The starting design was a 79-residue minibinder that lay with its second helix against the target, a ubiquinone-binding protein from Gammaproteobacteria. All structures and binding effects described here came from computation, not from measurement.

Target sequence: MRHINRSALVPYDPERAFNLVDDVANYASFLPWCTESRVDSRSQHLVEATLVLAGPGVKQSFSTANQRFPYERIELRLLNGPFDRLDGIWTFDRLGDEGCKITLDLSFELNNGLLDQAFGRLFGLAADRLVTAFTDQLDQQYERL

Starting design: SKEERKARYRGYMEMFEGYMEYYAKAMAAVKKRKKEVRAAGDEDMEEQLDNLEFDLAAHRKNFKNAQILYRMTYKKYLQ

The two are predicted to dock like this:
Amino acid sequence: MRHINRSALVPYDPERAFNLVDDVANYASFLPWCTESRVDSRSQHLVEATLVLAGPGVKQSFSTANQRFPYERIELRLLNGPFDRLDGIWTFDRLGDEGCKITLDLSFELNNGLLDQAFGRLFGLAADRLVTAFTDQLDQQYERL
Amino acid sequence: SKEERKARYRGYMEMFEGYMEYYAKAMAAVKKRKKEVRAAGDEDMEEQLDNLEFDLAAHRKNFKNAQILYRMTYKKYLQ
Repeated sequence: MRHINRSALVPYDPERAFNLVDDVANYASFLPWCTESRVDSRSQHLVEATLVLAGPGVKQSFSTANQRFPYERIELRLLNGPFDRLDGIWTFDRLGDEGCKITLDLSFELNNGLLDQAFGRLFGLAADRLVTAFTDQLDQQYERL
Repeated sequence: SKEERKARYRGYMEMFEGYMEYYAKAMAAVKKRKKEVRAAGDEDMEEQLDNLEFDLAAHRKNFKNAQILYRMTYKKYLQ
């Protein structure tokens, strides 16, 4: 079982941060390890999505159900993929009038296998850097200079 | 007092700038070390230095954003 807990401060409100993380279909446009991202189903409270991650010698998809609590948190769980377990929570805490603290808490355990080991390394690296990737993308979309 | 709030603001802004400079210098040192390690062919150490450089950059960005947020708060409520 591996655990990742990362946080960052951004000078953008929780709605902007939440909406970026909730826009799963856009992930492949800015996450380097993500070659495909799509929304399989969307309702008011739930998004089901599939991502394809790729790196040296590995290309693997997985799917999650993302329970939405605008603009406070997103709770994600595994639908399909090479995991025994995958659970996570994105939290968006307001800082003053115009800021947000973004936190990702992620727990995962991969299946045992040679392909799963390579994917495990890729997924771990991607997850460890995910919060920073979102803060960079928020700057790109909303930066005032 | 207004003078006390202004002095505190200036002190925090200098502190944020100090932290950002510290991390910028650390990143430069890591980048130099990566070149040496890469020339030596030590792939495991190069990966460790890549991860360290990424973490340093993330810390520097957090102090930059904290500074931005504090400036917004000061201008709106404290000056």

At one end of the interface, binder N51 hydrogen-bonded to target R129, F54 rested against target R129 and T132, and D55 formed a salt bridge with target R6 while lying near the like-charged D128. Binder K61 touched target T135 and paired with D136 and D139 on the same helix. In the middle, binder N62 and N65 hydrogen-bonded to the backbone of target L9, on a strand, and binder N65, I68 and L69 gathered around target P11. At the far end, binder M72, K76 and Y77 met target D97 and E98. Each variant was compared with the parent sequence, meaning the best design at that point.

When it came to M to R at position 72, predicted binding worsened. Binder M72 had lain against target E98, whereas the arginine formed a salt bridge with E98 and a hydrogen bond to the backbone of target P11. Such polar contacts may not have repaid the cost of stripping water from charged groups.

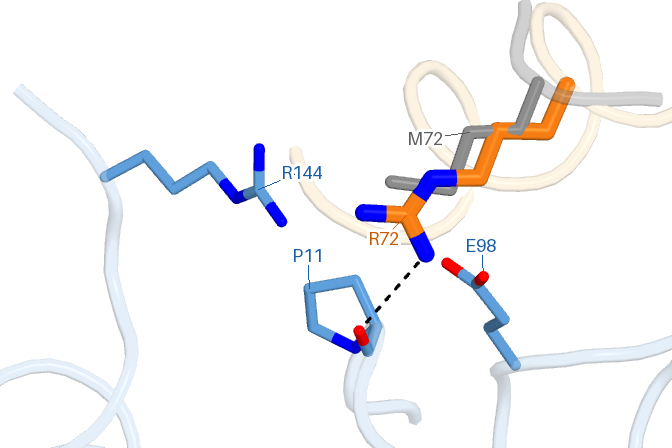
M to R at position 72 near target P11, E98 and R144, with the old side chain in gray, the new one in orange and target residues in blue. Here and below, any dashes link polar atoms that lie close in one sampled model; the description keeps to bonds found in a majority of the models.

With N to S at position 62, the parent sequence was predicted to be by far the better binder. The variant could not be placed reliably on the target, so its contacts were unknown. Serine is shorter than asparagine and may have fallen short of the target L9 backbone.

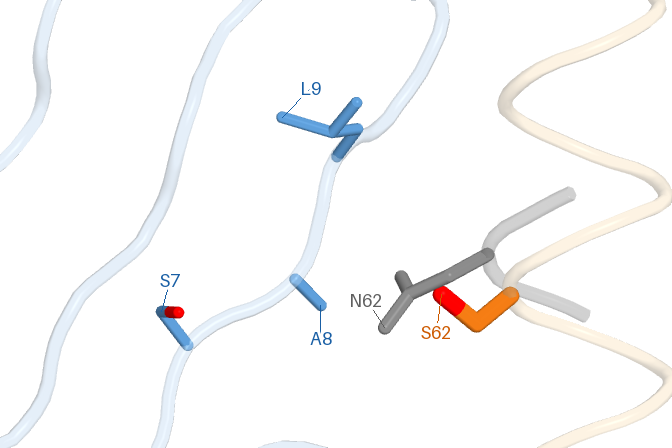
N to S at position 62, beside target S7, A8 and L9.

F to H at position 54 was a likely setback in the model. The phenylalanine had covered both R129 and T132 on the target helix, but the histidine touched only R129. A smaller, more polar ring was probably a poorer cover for the nonpolar parts of these side chains.

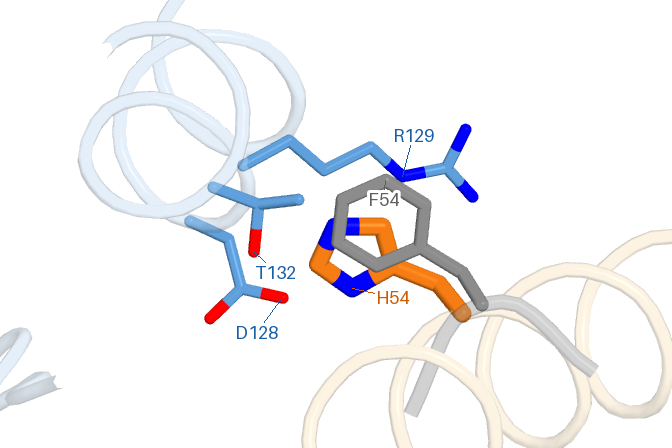
F to H at position 54, beside target D128, R129 and T132.

In silico, N to V at position 65 raised affinity. The valine gave up the hydrogen bond to the target L9 backbone, kept the packing against L9, V10 and P11, and also reached target L145. Binder I68 moved from target P11 to L145, and binder L69 picked up target L95 and E98. Binder K61 no longer packed against target T135, and binder D55 was no longer close to target D128. A nonpolar side chain apparently suited this hydrophobic patch better than an amide did, and the variant became the parent sequence.

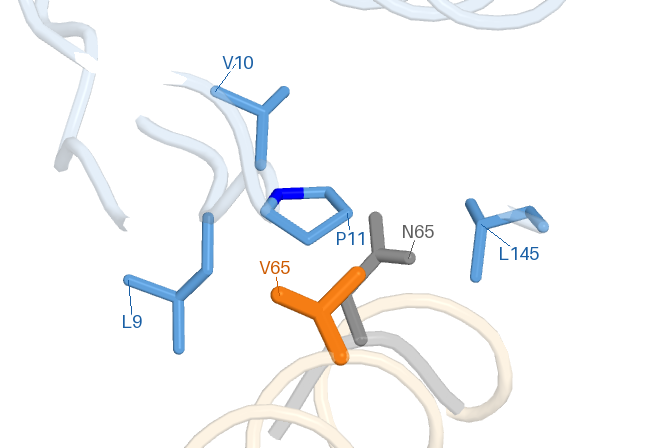
N to V at position 65, among target L9, V10, P11 and L145.

F to H at position 54, now on the V65 background, sent predicted affinity sharply down. The histidine lost both target R129 and T132 and lay against target Q140 instead. This suggested that the phenylalanine helped to seat this end of the binder.

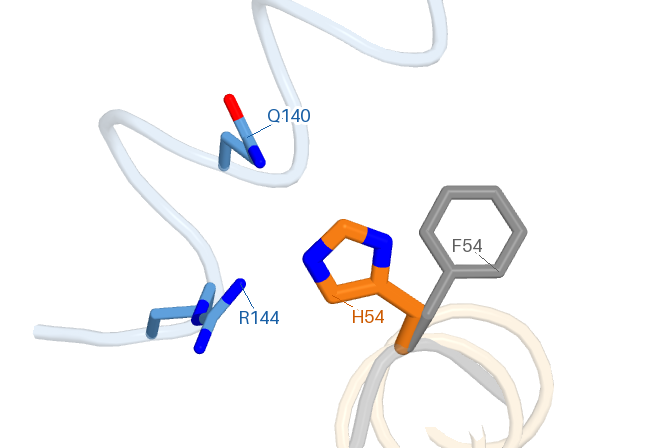
F to H at position 54 with target Q140 and R144, the old binder overlaid on the new pose.

As for Y to D at position 12, modelled binding stayed about where it was. Neither side chain, on the binder's first helix, made lasting contact with the target, which probably explained why so large a chemical change mattered so little. The tyrosine was retained.

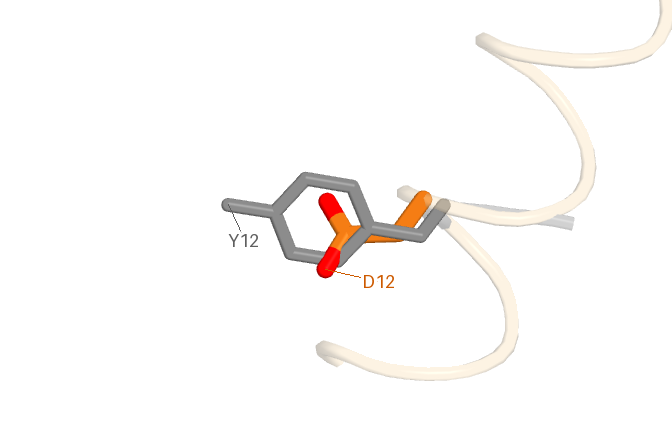
Y to D at position 12, with no target residue near enough to draw.

When N to S at position 62 was made on the V65 background, the parent sequence far outperformed the variant in the prediction. The serine only grazed target L9, and the hydrogen bond to its backbone was gone. This supported the idea that serine was too short to meet the strand.

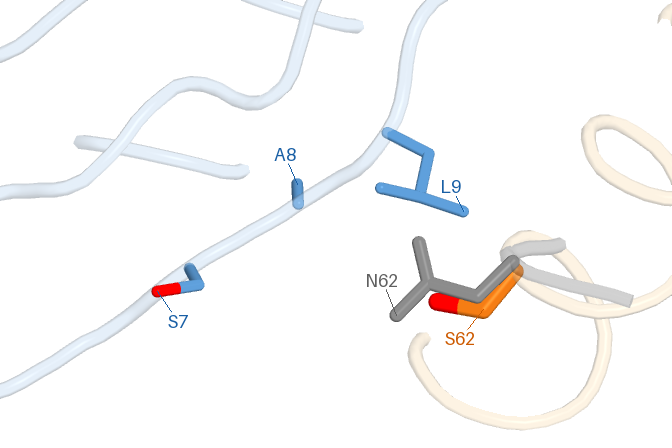
N to S at position 62 on the V65 background, beside target S7, A8 and L9.

N to F at position 62 was predicted to be a setback. The ring leaned on target L9 but could not hydrogen-bond to its backbone, and binder L69 lost its contact with target E98. Taken with the serine variants, this suggested that bulk could partly stand in for asparagine, but that the position was best served by both reach and a polar tip.

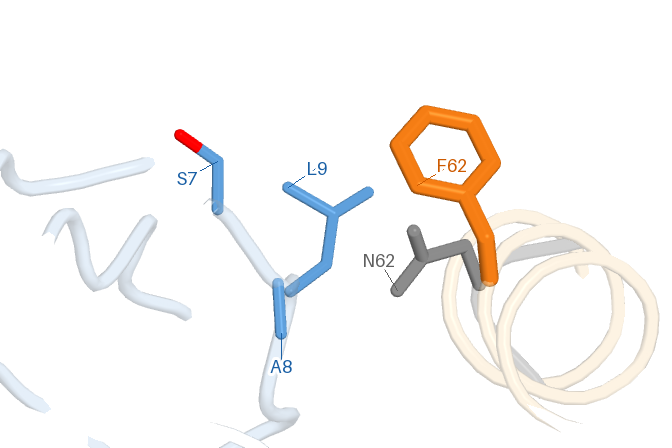
N to F at position 62, beside target S7, A8 and L9.

In the calculations, M to Y at position 72 lowered affinity greatly. In this parent sequence the methionine lay against target E98 and R144, while the variant yielded no dependable binding arrangement. Since arginine had also fared worse, the site may have preferred a slim, flexible, nonpolar chain to a larger one with a polar end.

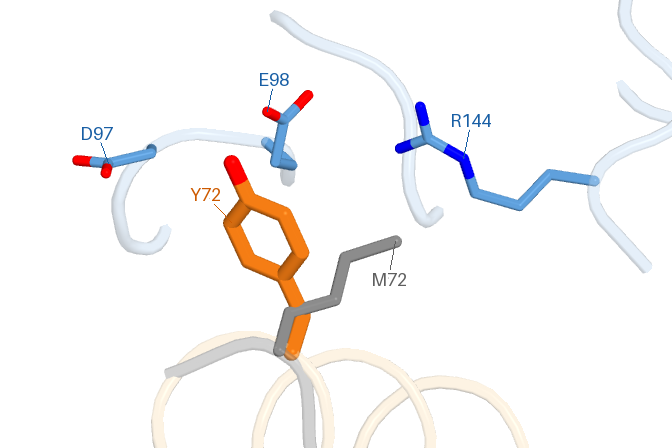
M to Y at position 72 near target D97, E98 and R144, the variant overlaid on the earlier design's pose.

I to K at position 68 left predicted affinity roughly flat. The isoleucine had touched target L145, and the lysine touched target P11 instead. Its hydrocarbon stem could plausibly supply comparable packing while leaving the charge in solvent. The parent sequence kept isoleucine.

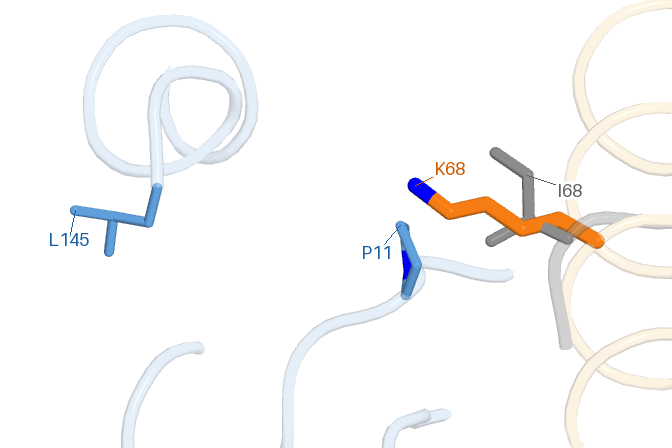
I to K at position 68, near target P11 and L145.

In the case of K to N at position 61, computed binding became much worse. The lysine had hydrogen-bonded to target T135 and formed salt bridges with D136 and D139, whereas the asparagine bonded to the target L9 backbone. Binder N51 lost its bond to target R129, and binder L69 lost target L95. New contacts from binder I68 to target P11 and from binder K76 to target E98 did not make up the difference. The acidic face of the target helix seemed to call for a long, positively charged partner.

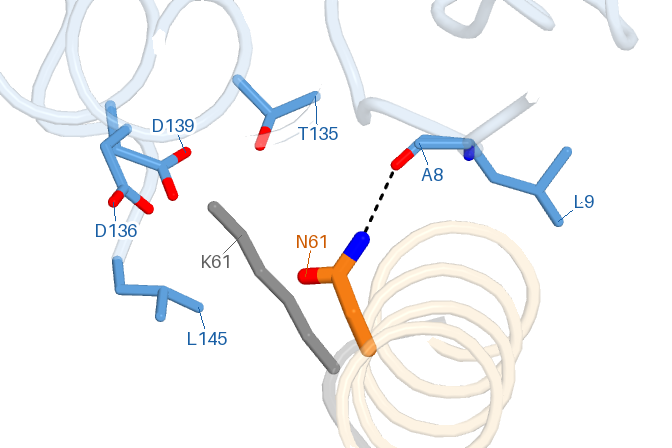
K to N at position 61, with target A8, L9, T135, D136, D139 and L145.

With V to T at position 65, the parent sequence was expected to remain the better binder. Threonine resembles valine in shape but replaces a methyl with a hydroxyl. It kept the packing on target L9, V10 and P11 and restored the hydrogen bond to the L9 backbone, yet both it and binder I68 were out of contact with target L145. As with asparagine, the hydrogen bond appeared to be worth less here than fuller nonpolar packing.

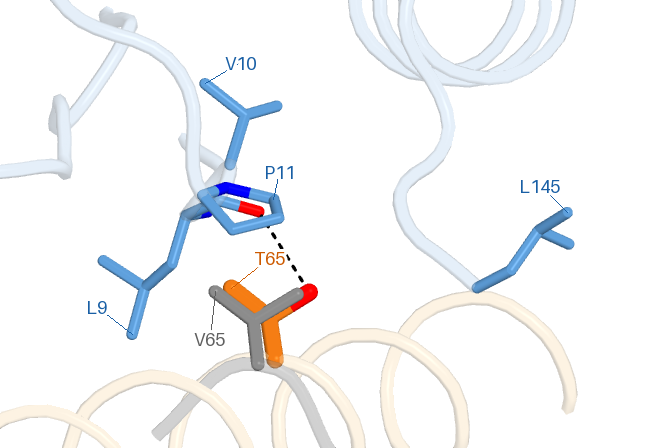
V to T at position 65, among target L9, V10, P11 and L145.

F to V at position 54 was, by prediction, a major setback. The valine made no persistent contact where phenylalanine had covered target R129 and T132, and the bond from binder N51 to R129 also disappeared. Alongside the histidine variants, this implied that the site needed size as well as hydrophobicity.

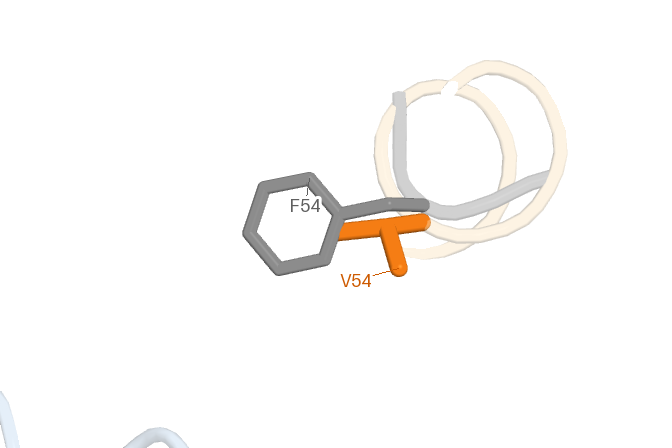
F to V at position 54, the old binder overlaid on the new pose, with no target residue near enough to draw.

In silico, E to R at position 53 raised affinity greatly. Neither side chain, although on the second helix, held a contact with the target. Elsewhere the first helix gained contacts: binder Y9 packed against and hydrogen-bonded to target D97, and binder Y12 met target G96. Binder L69 lost target L95, and binder Y77 lost its hydrogen bond to D97. The charge reversal may have altered how the binder's helices sat together or suited the acidic target surface at longer range, but the contacts did not establish a cause. This variant became the parent sequence.

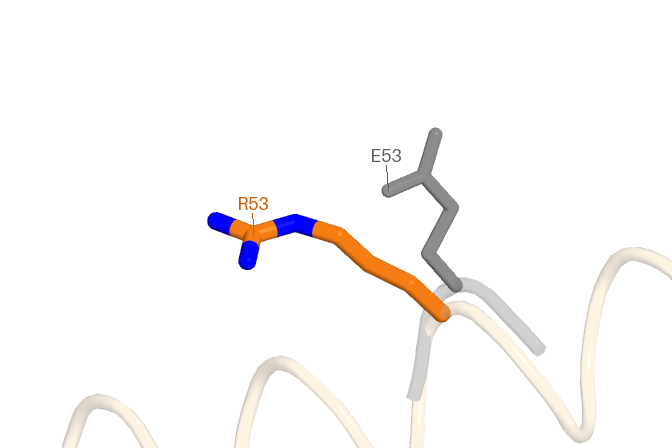
E to R at position 53, with no target residue near enough to draw.

N to Q at position 51 brought a steep drop in predicted affinity. The asparagine had hydrogen-bonded to target R129, but the glutamine found no stable partner, and the binder sat differently on the target. Both carry an amide, so the extra methylene probably put that group out of register.

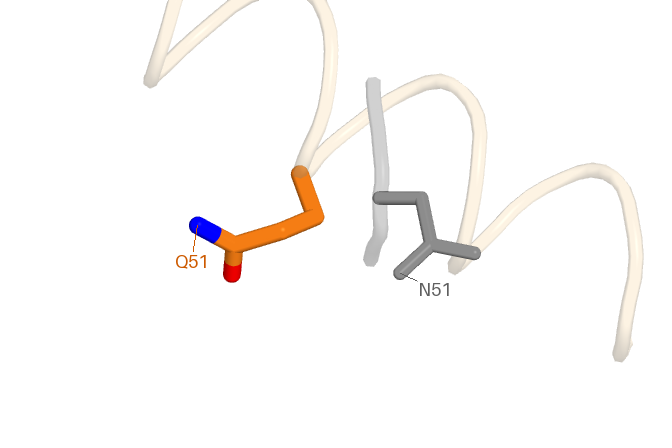
N to Q at position 51, the old binder overlaid on the new pose, with no target residue near enough to draw.

For M to H at position 15, modelled binding was much worse. The methionine, on the first helix, had packed against target L95, and the variant could not be positioned with any certainty. A rigid, polar ring may have fitted poorly against that leucine or disturbed the binder's own packing.

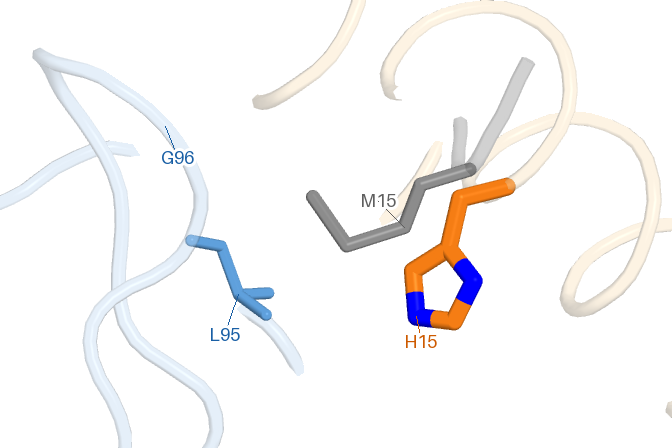
M to H at position 15 near target L95 and G96, the variant overlaid on the earlier design's pose.

The best design overall carried two substitutions, N to V at position 65 and E to R at position 53. It was predicted to bind far better than the starting design, with a confidently modelled interface.

Final design: SKEERKARYRGYMEMFEGYMEYYAKAMAAVKKRKKEVRAAGDEDMEEQLDNLRFDLAAHRKNFKVAQILYRMTYKKYLQ

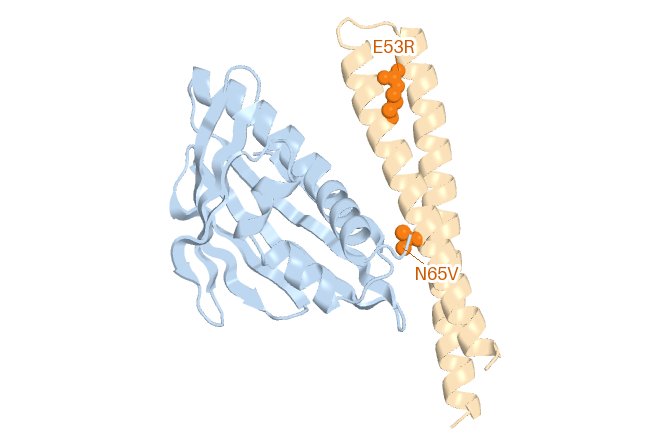
The whole final complex, with the target in pale blue, the binder in pale orange and the side chains that differ from the start as orange spheres.

Overall, the predictions favored a nonpolar center flanked by well-placed polar contacts. Target L9, V10 and P11 were best met by a small hydrophobic residue at binder position 65, where valine outdid asparagine and threonine. Methionine was preferred at position 15, against target L95, and at position 72, against target E98. Binder F16, Y19 and Y23 extended the packing over target L9 and L95, and binder Y9 and K76 engaged target D97, although none of these was varied.

Along the target helix, the predictions favored a large nonpolar ring at binder position 54 over R129 and T132, a short amide at position 51 for R129, and lysine at position 61 for T135, D136 and D139. The target L9 backbone was best matched by asparagine at position 62. Arginine was strongly preferred to glutamate at position 53, despite making no direct contact. Position 68 tolerated lysine, and position 12 tolerated aspartate when tested, before it came to touch target G96. The changes to avoid, by these predictions, were shrinking the side chains at positions 54, 61 and 62, lengthening the one at 51, and placing polar groups at 15, 54, 65 or 72, even where they added a hydrogen bond or salt bridge.